The starting design is a 79-residue minibinder modelled against a (2Fe-2S) ferredoxin domain-containing protein from Nitrobacteraceae. Nothing here is measured; structures and outcomes alike are computed.

Target sequence: MPAPHPPRADRPYMTIMPPQSSPTIARPKRPPPVLICGKCLSRIDDGKKLKQALKAELKQRAVADGGKRAKLVTTGCLGICPKRAVVTASAATLGRGEYVLMEDRKDVADAMAALMPEEEA

Starting binder sequence: SDFEFQLNLNVKDPAAAEQVAEMFSVAAAGGLSREQKRQIAKQFKKELKEDAKDDEEAKRAAKFIEENWEQILKVMEEL

Backbone model:
């Protein structure tokens, strides 16, 4: 366990609360959810198909990794409101202070690479 | 990844504990306001309830989250 630093949301291995009793330790079965702005989706043509395409890519990644698909969580505004693109985010991109924009289905593969990088080396 | 959470909740069902940890994992990355974390938690619960229509583990997890909603939100907003 690391030294007693105050908990911050910048290290995934840090315990959120110090153990003071017999706490339950939980590990997610899925990767962190991917966030997609619902308002952005409603503004663009074929937003439903764009969301479905991203979900399909998340499923394909789960198959490749031998795990469960990350949930695709539709959220409110993420602080960026482009007129002709959909804003997405992931734990990885939020950790870098970045957001991923998609204008249409052609952007989904590149967006997946940014949202869930495959290379950990 | 290697996300672990100590839950100060009376969680007996592993599926419920896993869902709560999954919800927390994106908030723990940083870069979200308290209000954004609250909205993400609300939407996560809504999506879990949709899964619960044909998944018994999701149903139990959704019930746990509903029963402990204020505690879960409090932790979520502080991540």
């Amino acid at each position: 366990m690391p030294a007693p630093h105050p908990p911050r949301a910048d290290r995934p291995y840090m315990t959120i609360m110090p153990p003071q009793s017999s706490p339950t330790i939980a590990r997610p079965k899925r990767p962190p959810p991917v966030l997609i702005c619902g308002k952005c989706l409603s503004r663009i043509d074929d937003g439903k198909k764009l969301k479905q395409a991203l979900k399909a890519e998340l499923k394909q990644r789960a198959v490749a990794d031998g795990g469960k698909r990350a949930k695709l969580v539709t959220t409110g505004c993420l602080g960026i409101c482009p007129k002709r693109a959909v804003v997405t985010a992931s734990a990885a991109t939020l950790g870098r202070g970045e957001y991923v924009l998609m204008e249409d289905r052609k952007d989904v593969a590149d967006a997946m690479a940014a949202l869930m990088p495959e290379e950990e080396a | 990844s290697d996300f672990e959470f100590q839950l100060n909740l009376n969680v007996k069902d592993p599926a419920a504990a896993e869902q709560v940890a999954e919800m927390f994992s994106v908030a723990a990355a940083g870069g979200l306001s308290r209000e954004q974390k609250r909205q993400i938690a609300k939407q996560f619960k809504k999506e879990l309830k949709e899964d619960a229509k044909d998944d018994e583990e999701a149903k139990r997890a959704a019930k746990f989250i509903e029963e402990n909603w204020e505690q879960i939100l409090k932790v979520m907003e502080e991540l």

In what follows, residues belong to the binder unless assigned to the target. The binder's extended N-terminal segment runs beside a target loop, with F5 and L7 pairing backbone to backbone with target A26 and T24, and D2 and E4 forming salt bridges to target R27. Helix 1 follows the proline-rich stretch beyond: A21 lies against target A26 to P28, S25 against target P32, and V26 against target P33 and L35. From helix 2, I40 meets target L35, F44 rests on target P33 and K71, and D51 pairs with that lysine's charge. This design is the first baseline, the running best against which a trial is judged.

## Trial 1: E18→I and E22→D

If E18→I and E22→D are applied to the binder, binding is predicted to fall sharply. In the baseline's helix 1, E18 lies against target K29, while E22 touches target P33 and forms a salt bridge with target R30. The variant cannot be placed reliably, so its contacts are unknown. Removing one acid and shortening another may spoil the match to this basic loop, and neither edit is kept.

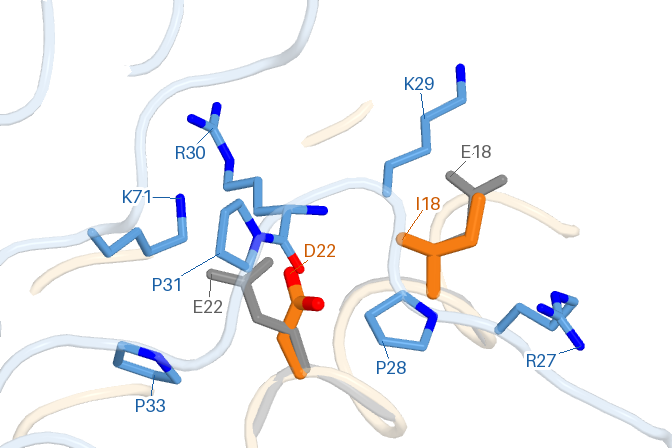
E18→I and E22→D laid onto the baseline pose near target R27 to P31, P33 and K71, with old side chains gray, new ones orange and target residues blue. Dashes in these pictures mark polar contacts in a single prediction; the text follows the consensus of the predictions, so the two can differ.

## Trial 2: F5→I

Should F5→I be adopted, the target is expected to be held more tightly. Isoleucine preserves the main-chain hydrogen bond to target A26 and adds a contact with target M14, so a compact branched side chain may fit this spot better than a ring. The gain comes even though E22 loses its salt bridge to target R30 and L79 leaves target I16. F5→I enters the baseline.

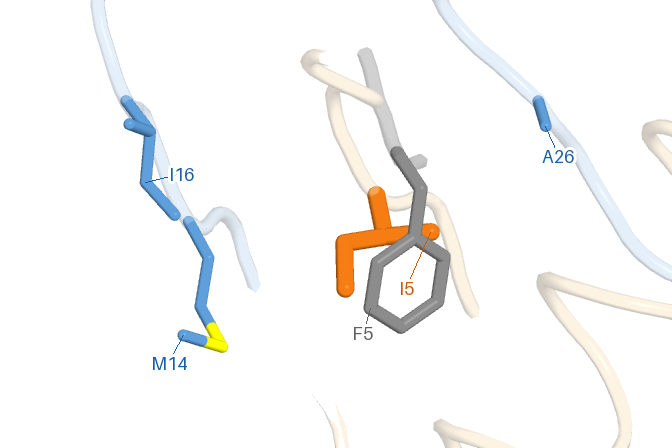
F5→I beside target M14, I16 and A26.

## Trial 3: S25→T

In summary, S25→T is a large predicted setback. Both side chains sit against target P32, while nearby E22 regains its bridge to target R30 and loses touch with target P33. The extra methyl group may crowd the close approach of helix 1, although the contacts show no obvious cause for so large a drop. S25 stays.

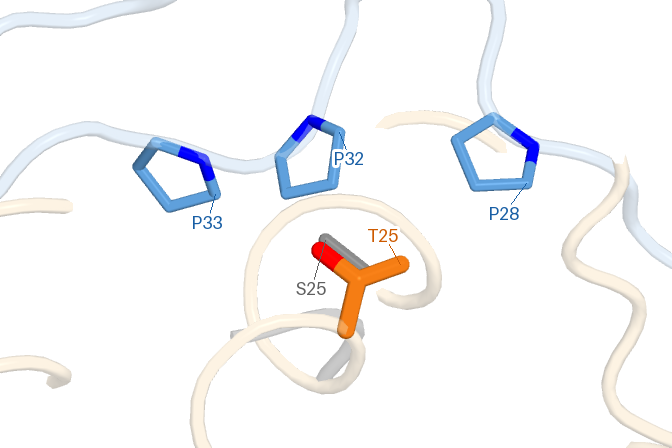
S25→T among target P28, P32 and P33.

## Trial 4: E18→Q and A29→N

With E18→Q and A29→N, modelled binding goes down steeply. Q18 still lies against target K29, and N29, further along helix 1, keeps the contact with target A91 while adding a hydrogen bond to its backbone. These contacts do not explain the loss. Either the missing charge at 18 or the larger polar group at 29 could be responsible, and both edits are dropped.

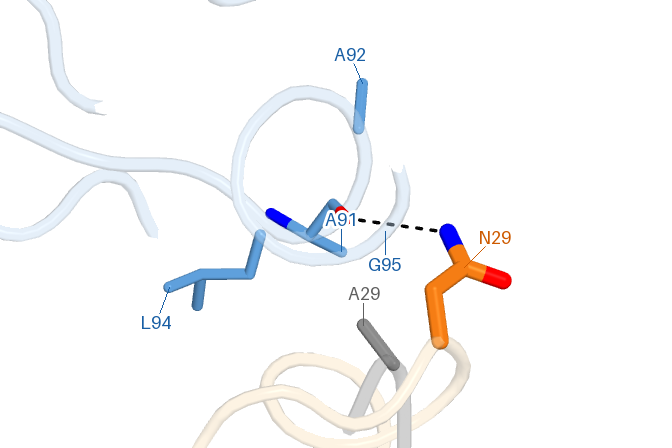
A29→N beside target A91, A92, L94 and G95.

## Trial 5: S1→F and D2→W

If S1→F and D2→W are introduced, binding is expected to weaken greatly. S1 only grazes target E119, and F1 finds no lasting partner. D2, which in this baseline forms a salt bridge with target R11, gives way to a tryptophan that leans on the same arginine. The binder shifts, losing the I5 backbone bond to target A26 and the contacts of F3 and E4 with target P28 and R27. The bulky pair appears to dislodge the N-terminal segment and is not retained.

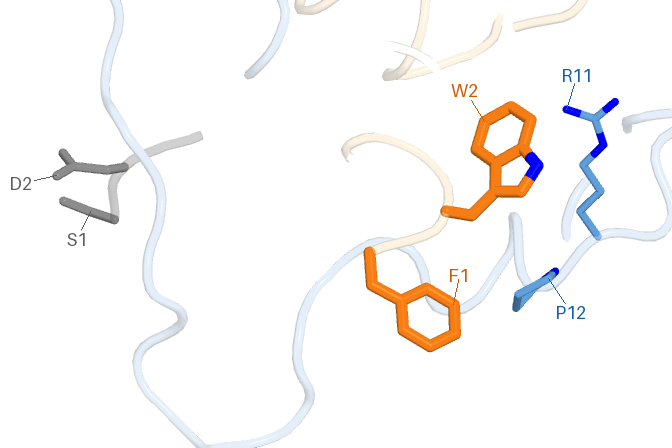
S1→F and D2→W near target R11 and P12, with the old binder laid onto the new pose.

## Trial 6: S25→P and E47→Q

Should S25→P and E47→Q be adopted, the target is predicted to be held far more weakly. In the baseline, S25 meets target P32, whereas E47 in helix 2 merely brushes the target strand from L72 to T74. No dependable arrangement emerges for the variant. Proline lacks the amide hydrogen that a helix relies on, making it the likelier cause, though this trial does not separate the edits. The baseline stands.

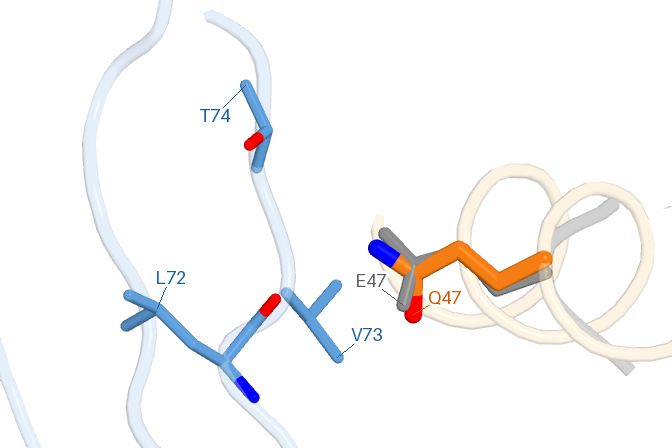
E47→Q laid onto the baseline pose beside target L72, V73 and T74.

## Trial 7: Q6→E and L9→I

Taken together, Q6→E and L9→I are predicted to be about neutral. E6 keeps the glutamine's contacts with target P23 and I25 but loses those with target Y13 to T15, hydrogen bonds included. Position 9 goes from a glancing touch of target T24 to a hydrogen bond through its own backbone, and L32 reaches target L35. Gains and losses may cancel, and the pair is not carried forward.

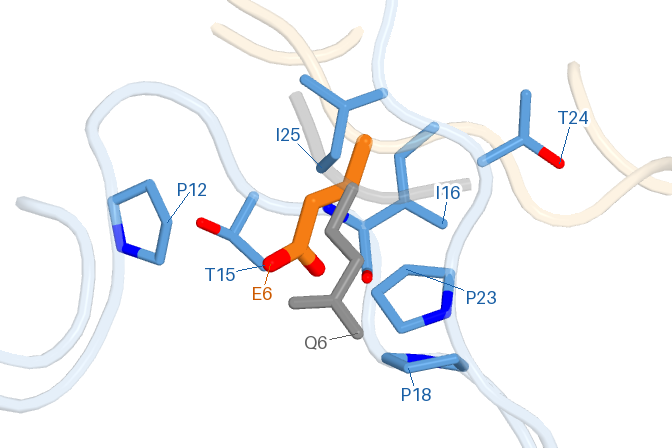
Q6→E among target P12, T15, I16, P18 and P23 to I25.

## Trial 8: Q36→W

With Q36→W, predicted binding drops heavily. Q36, in helix 2, donates a hydrogen bond to the backbone of target L78, and the tryptophan variant has no trustworthy placement. A rigid indole probably cannot reproduce the slender amide's fit against this loop. Q36 remains.

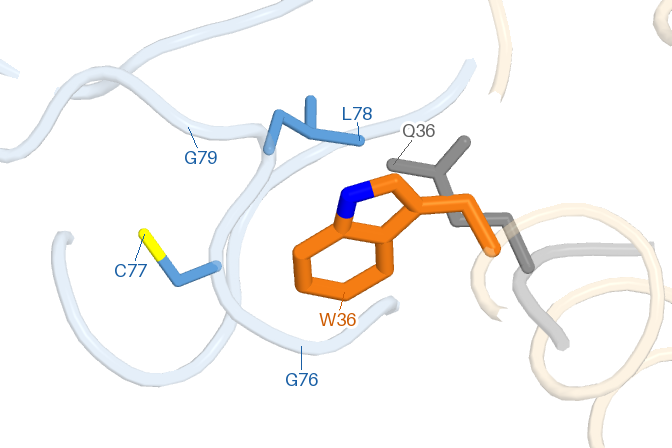
Q36→W beside target G76, C77, L78 and G79.

## Trial 9: E18→D and E47→Q

If E18→D and E47→Q are applied, binding is predicted to stay roughly flat. The shorter D18 leaves target K29, touches target P28 and hydrogen-bonds to the backbone of target R27. Position 47 stays peripheral, now skimming target K71. Neither edit is kept, but the apparent tolerance of Q47 strengthens the suspicion that proline caused the loss in trial 6.

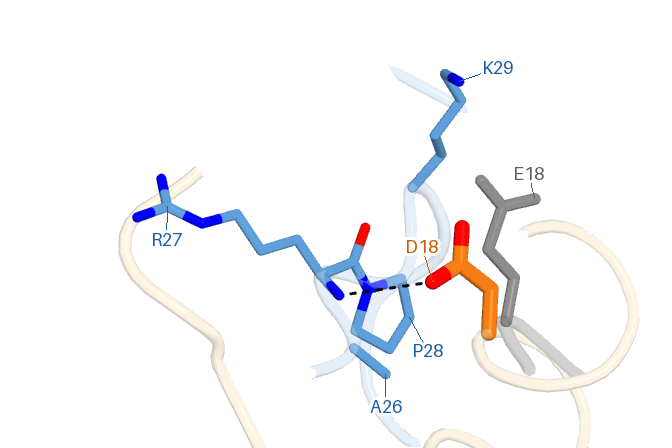
E18→D beside target A26, R27, P28 and K29.

## Trial 10: D2→N and Q39→D

Should D2→N and Q39→D be adopted, the target is expected to be held much more tightly. N2 gives up the salt bridge to target R11 and has no stable replacement. In helix 2, the previously unengaged position 39 now hydrogen-bonds to the backbone of target G76. A short carboxylate is well suited to accepting a bond from a main-chain NH and may secure this helix, but its share of the gain is not isolated. Both edits join the baseline.

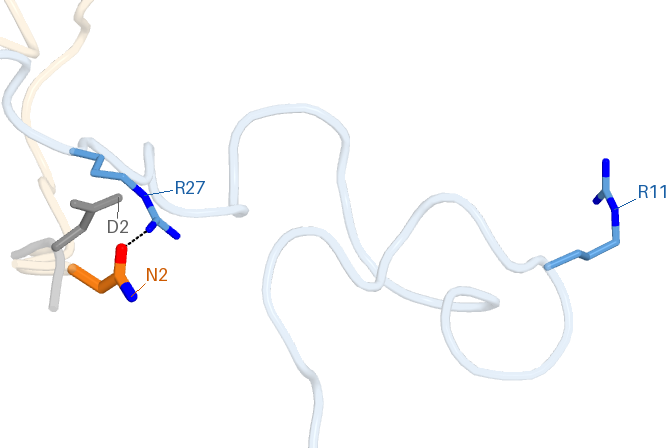
D2→N near target R11 and R27.

## Trial 11: Q6→E

In summary, Q6→E alone makes little predicted difference. The contacts with target P23 and I25 persist, and the glutamate adds a salt bridge to target R11 and a contact with target Y13, while L7 slips off target T24. A charge pair with a probably flexible part of the target may be worth little. The baseline keeps Q6.

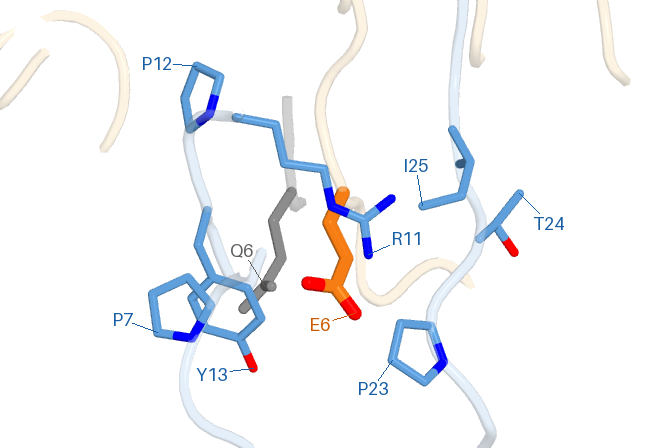
Q6→E among target P7, R11 to Y13 and P23 to I25.

## Trial 12: Q36→R

With Q36→R, computed binding goes down sharply. Arginine lies against target G76 and L78 and bonds to the backbone of target C77, replacing the glutamine's bond to target L78, and the binder changes position. Together with the tryptophan result, this suggests a site that accommodates glutamine but not these larger side chains. The edit is discarded.

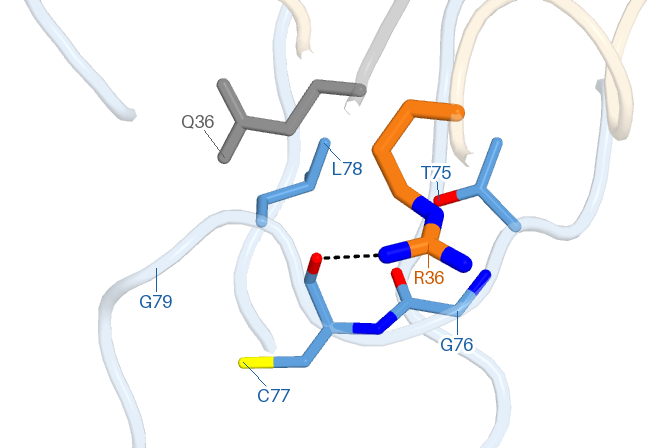
Q36→R along target T75 to G79.

## Trial 13: A21→K

If A21→K is applied to the binder, binding is predicted to decline steeply. The alanine in helix 1 nestles against target A26 and P28, whereas lysine makes no persistent contact. The binder moves, separating F3 from target P28 and breaking the salt bridge between E4 and target R27. Lysine is probably too long for this space, and its charge may be unwelcome near target R27 and K29. A21 stays.

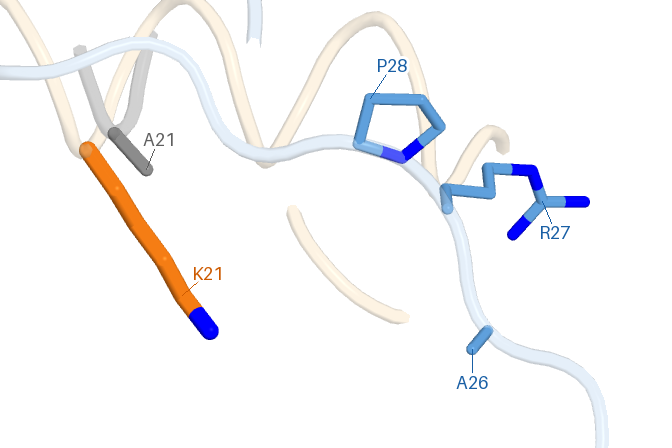
A21→K beside target A26, R27 and P28.

## Trial 14: F3→P

Should F3→P be adopted, a tighter hold on the target is predicted. Position 3 moves its contact from target P28 to target P32. Its neighbour N2 now touches target P28 and forms hydrogen bonds with target R27 and P28, although L7 loses contact with target A26. Proline restricts the backbone and may set this loop in a shape that presents N2 to the target. F3→P is carried forward.

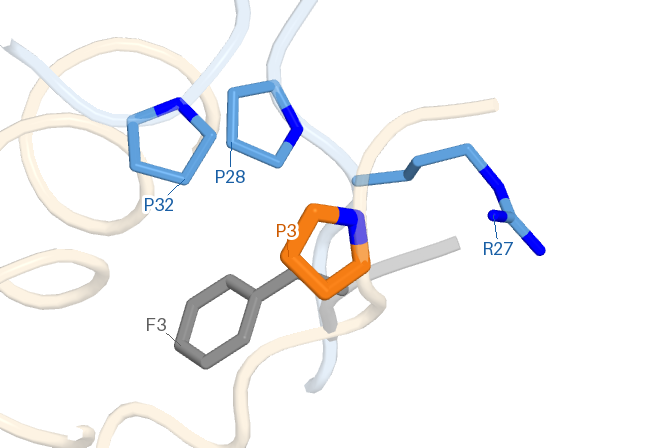
F3→P near target R27, P28 and P32.

## Trial 15: E18→D and I40→V

Taken together, E18→D and I40→V are a predicted improvement. D18 stays against target K29 and adds a hydrogen bond to its backbone, while the smaller V40 preserves the hydrophobic contact with target L35. Elsewhere, L9 and V11 lose backbone bonds to target T24. The new bond at 18 may help, but E18→D brought no net gain with a different partner and baseline in trial 9, so neither edit can take sole credit. Both enter the baseline.

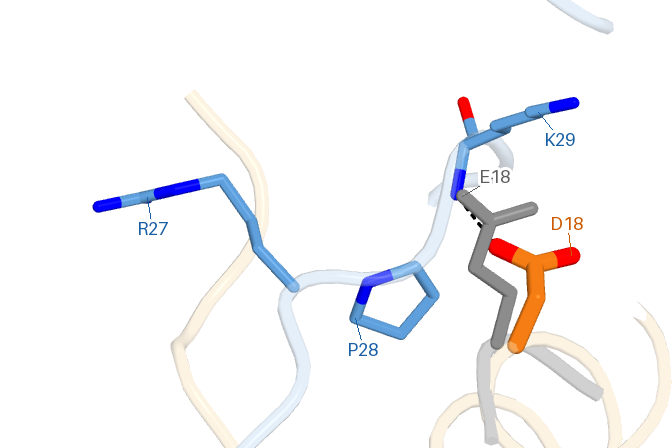
E18→D beside target R27, P28 and K29.

## Trial 16: E22→R and F44→Y

With E22→R and F44→Y, expected binding falls a long way. R22 still touches target P28 and R30, adding target P32 and a bond to the backbone of target R30, but the glutamate's salt bridge to target K71 is gone. Y44 retains target P33 and K71 and extends to target V73. The binder is displaced, and N2 loses its hydrogen bonds to target R27 through K29. Charge reversal beside basic residues is a plausible cause, though the tyrosine may contribute. Neither edit is kept.

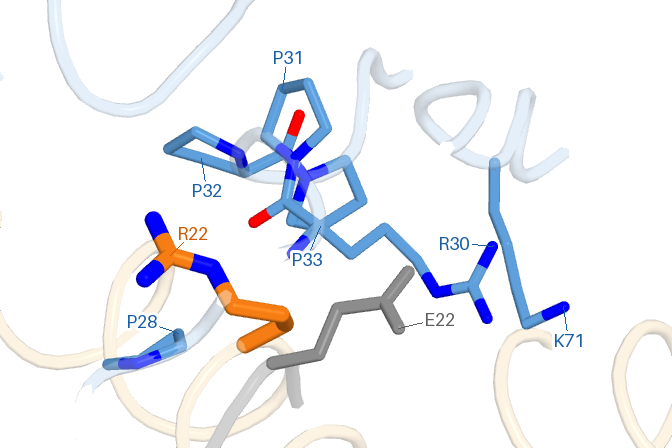
E22→R among target P28, R30 to P33 and K71.

## Trial 17: L9→I and N10→P

If L9→I and N10→P are applied, modelled binding stays about level. The backbone hydrogen bond from position 9 to target T24 fades to a faint contact, and P10 just reaches that threonine, where N10 had no regular partner. E57 in helix 3 also loses its salt bridge to target K29. This part of the binder's loop seems fairly permissive, and the baseline is unchanged.

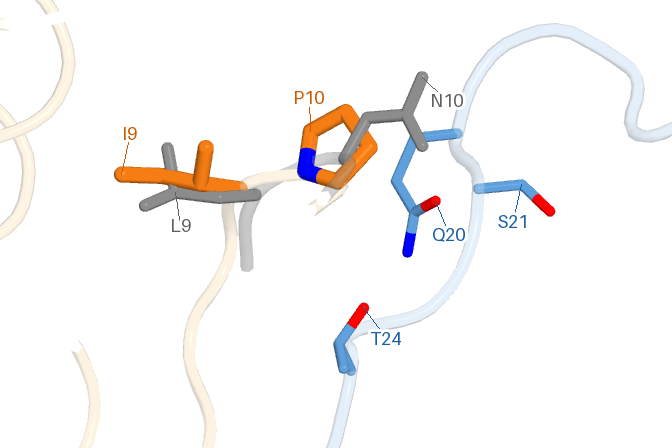
L9→I and N10→P near target Q20, S21 and T24.

## The final design and the target's preferences

The best design overall is that of trial 15. It carries D2→N, F3→P, F5→I, E18→D, Q39→D and I40→V, has a confidently modelled interface, and is predicted to bind far better than the starting design.

Final binder sequence: SNPEIQLNLNVKDPAAADQVAEMFSVAAAGGLSREQKRDVAKQFKKELKEDAKDDEEAKRAAKFIEENWEQILKVMEEL

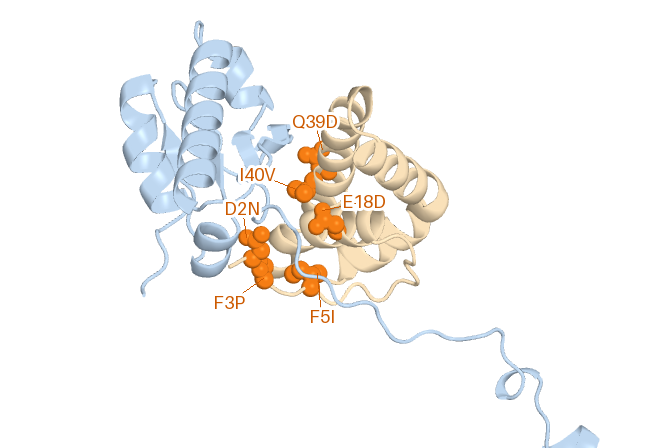
The whole final complex, with the target pale blue, the binder pale orange and side chains that differ from the start as orange spheres.

The predictions favor an extended N-terminal segment whose backbone, at positions 5 and 7, pairs with target A26 and T24. Isoleucine at 5 and proline at 3 each improve on phenylalanine when tried alone. Around them, asparagine at 2 bonds along target R27 to R30, and glutamate at 4 pairs with target R27. Positions 6, 9 and 10 appear to allow some variation.

On the helices, the predictions favor small side chains facing the target's prolines, namely alanine at 21 and serine at 25. Acids complement the basic surface, with D18 and E57 at target K29, and E22 and D51 at target K71. Nonpolar V26, V40 and F44 cover target P33 and L35, while A29 and L32 meet target A91 and L94. Glutamine at 36 and aspartate at 39 supply hydrogen bonds to the backbone of target L78 and G76, although the support for D39, like that for N2, D18 and V40, comes from paired edits.

The clearest thing to avoid is added bulk at 21, 25 or 36. With less certainty, because each came with another edit, the predictions also disfavor aromatic residues at 1 and 2, proline at 25, asparagine at 29, and removal of the negative charge at 18 or 22. Several variants gain contacts yet fare much worse, so a new contact appears useful only when the existing fit can accommodate it.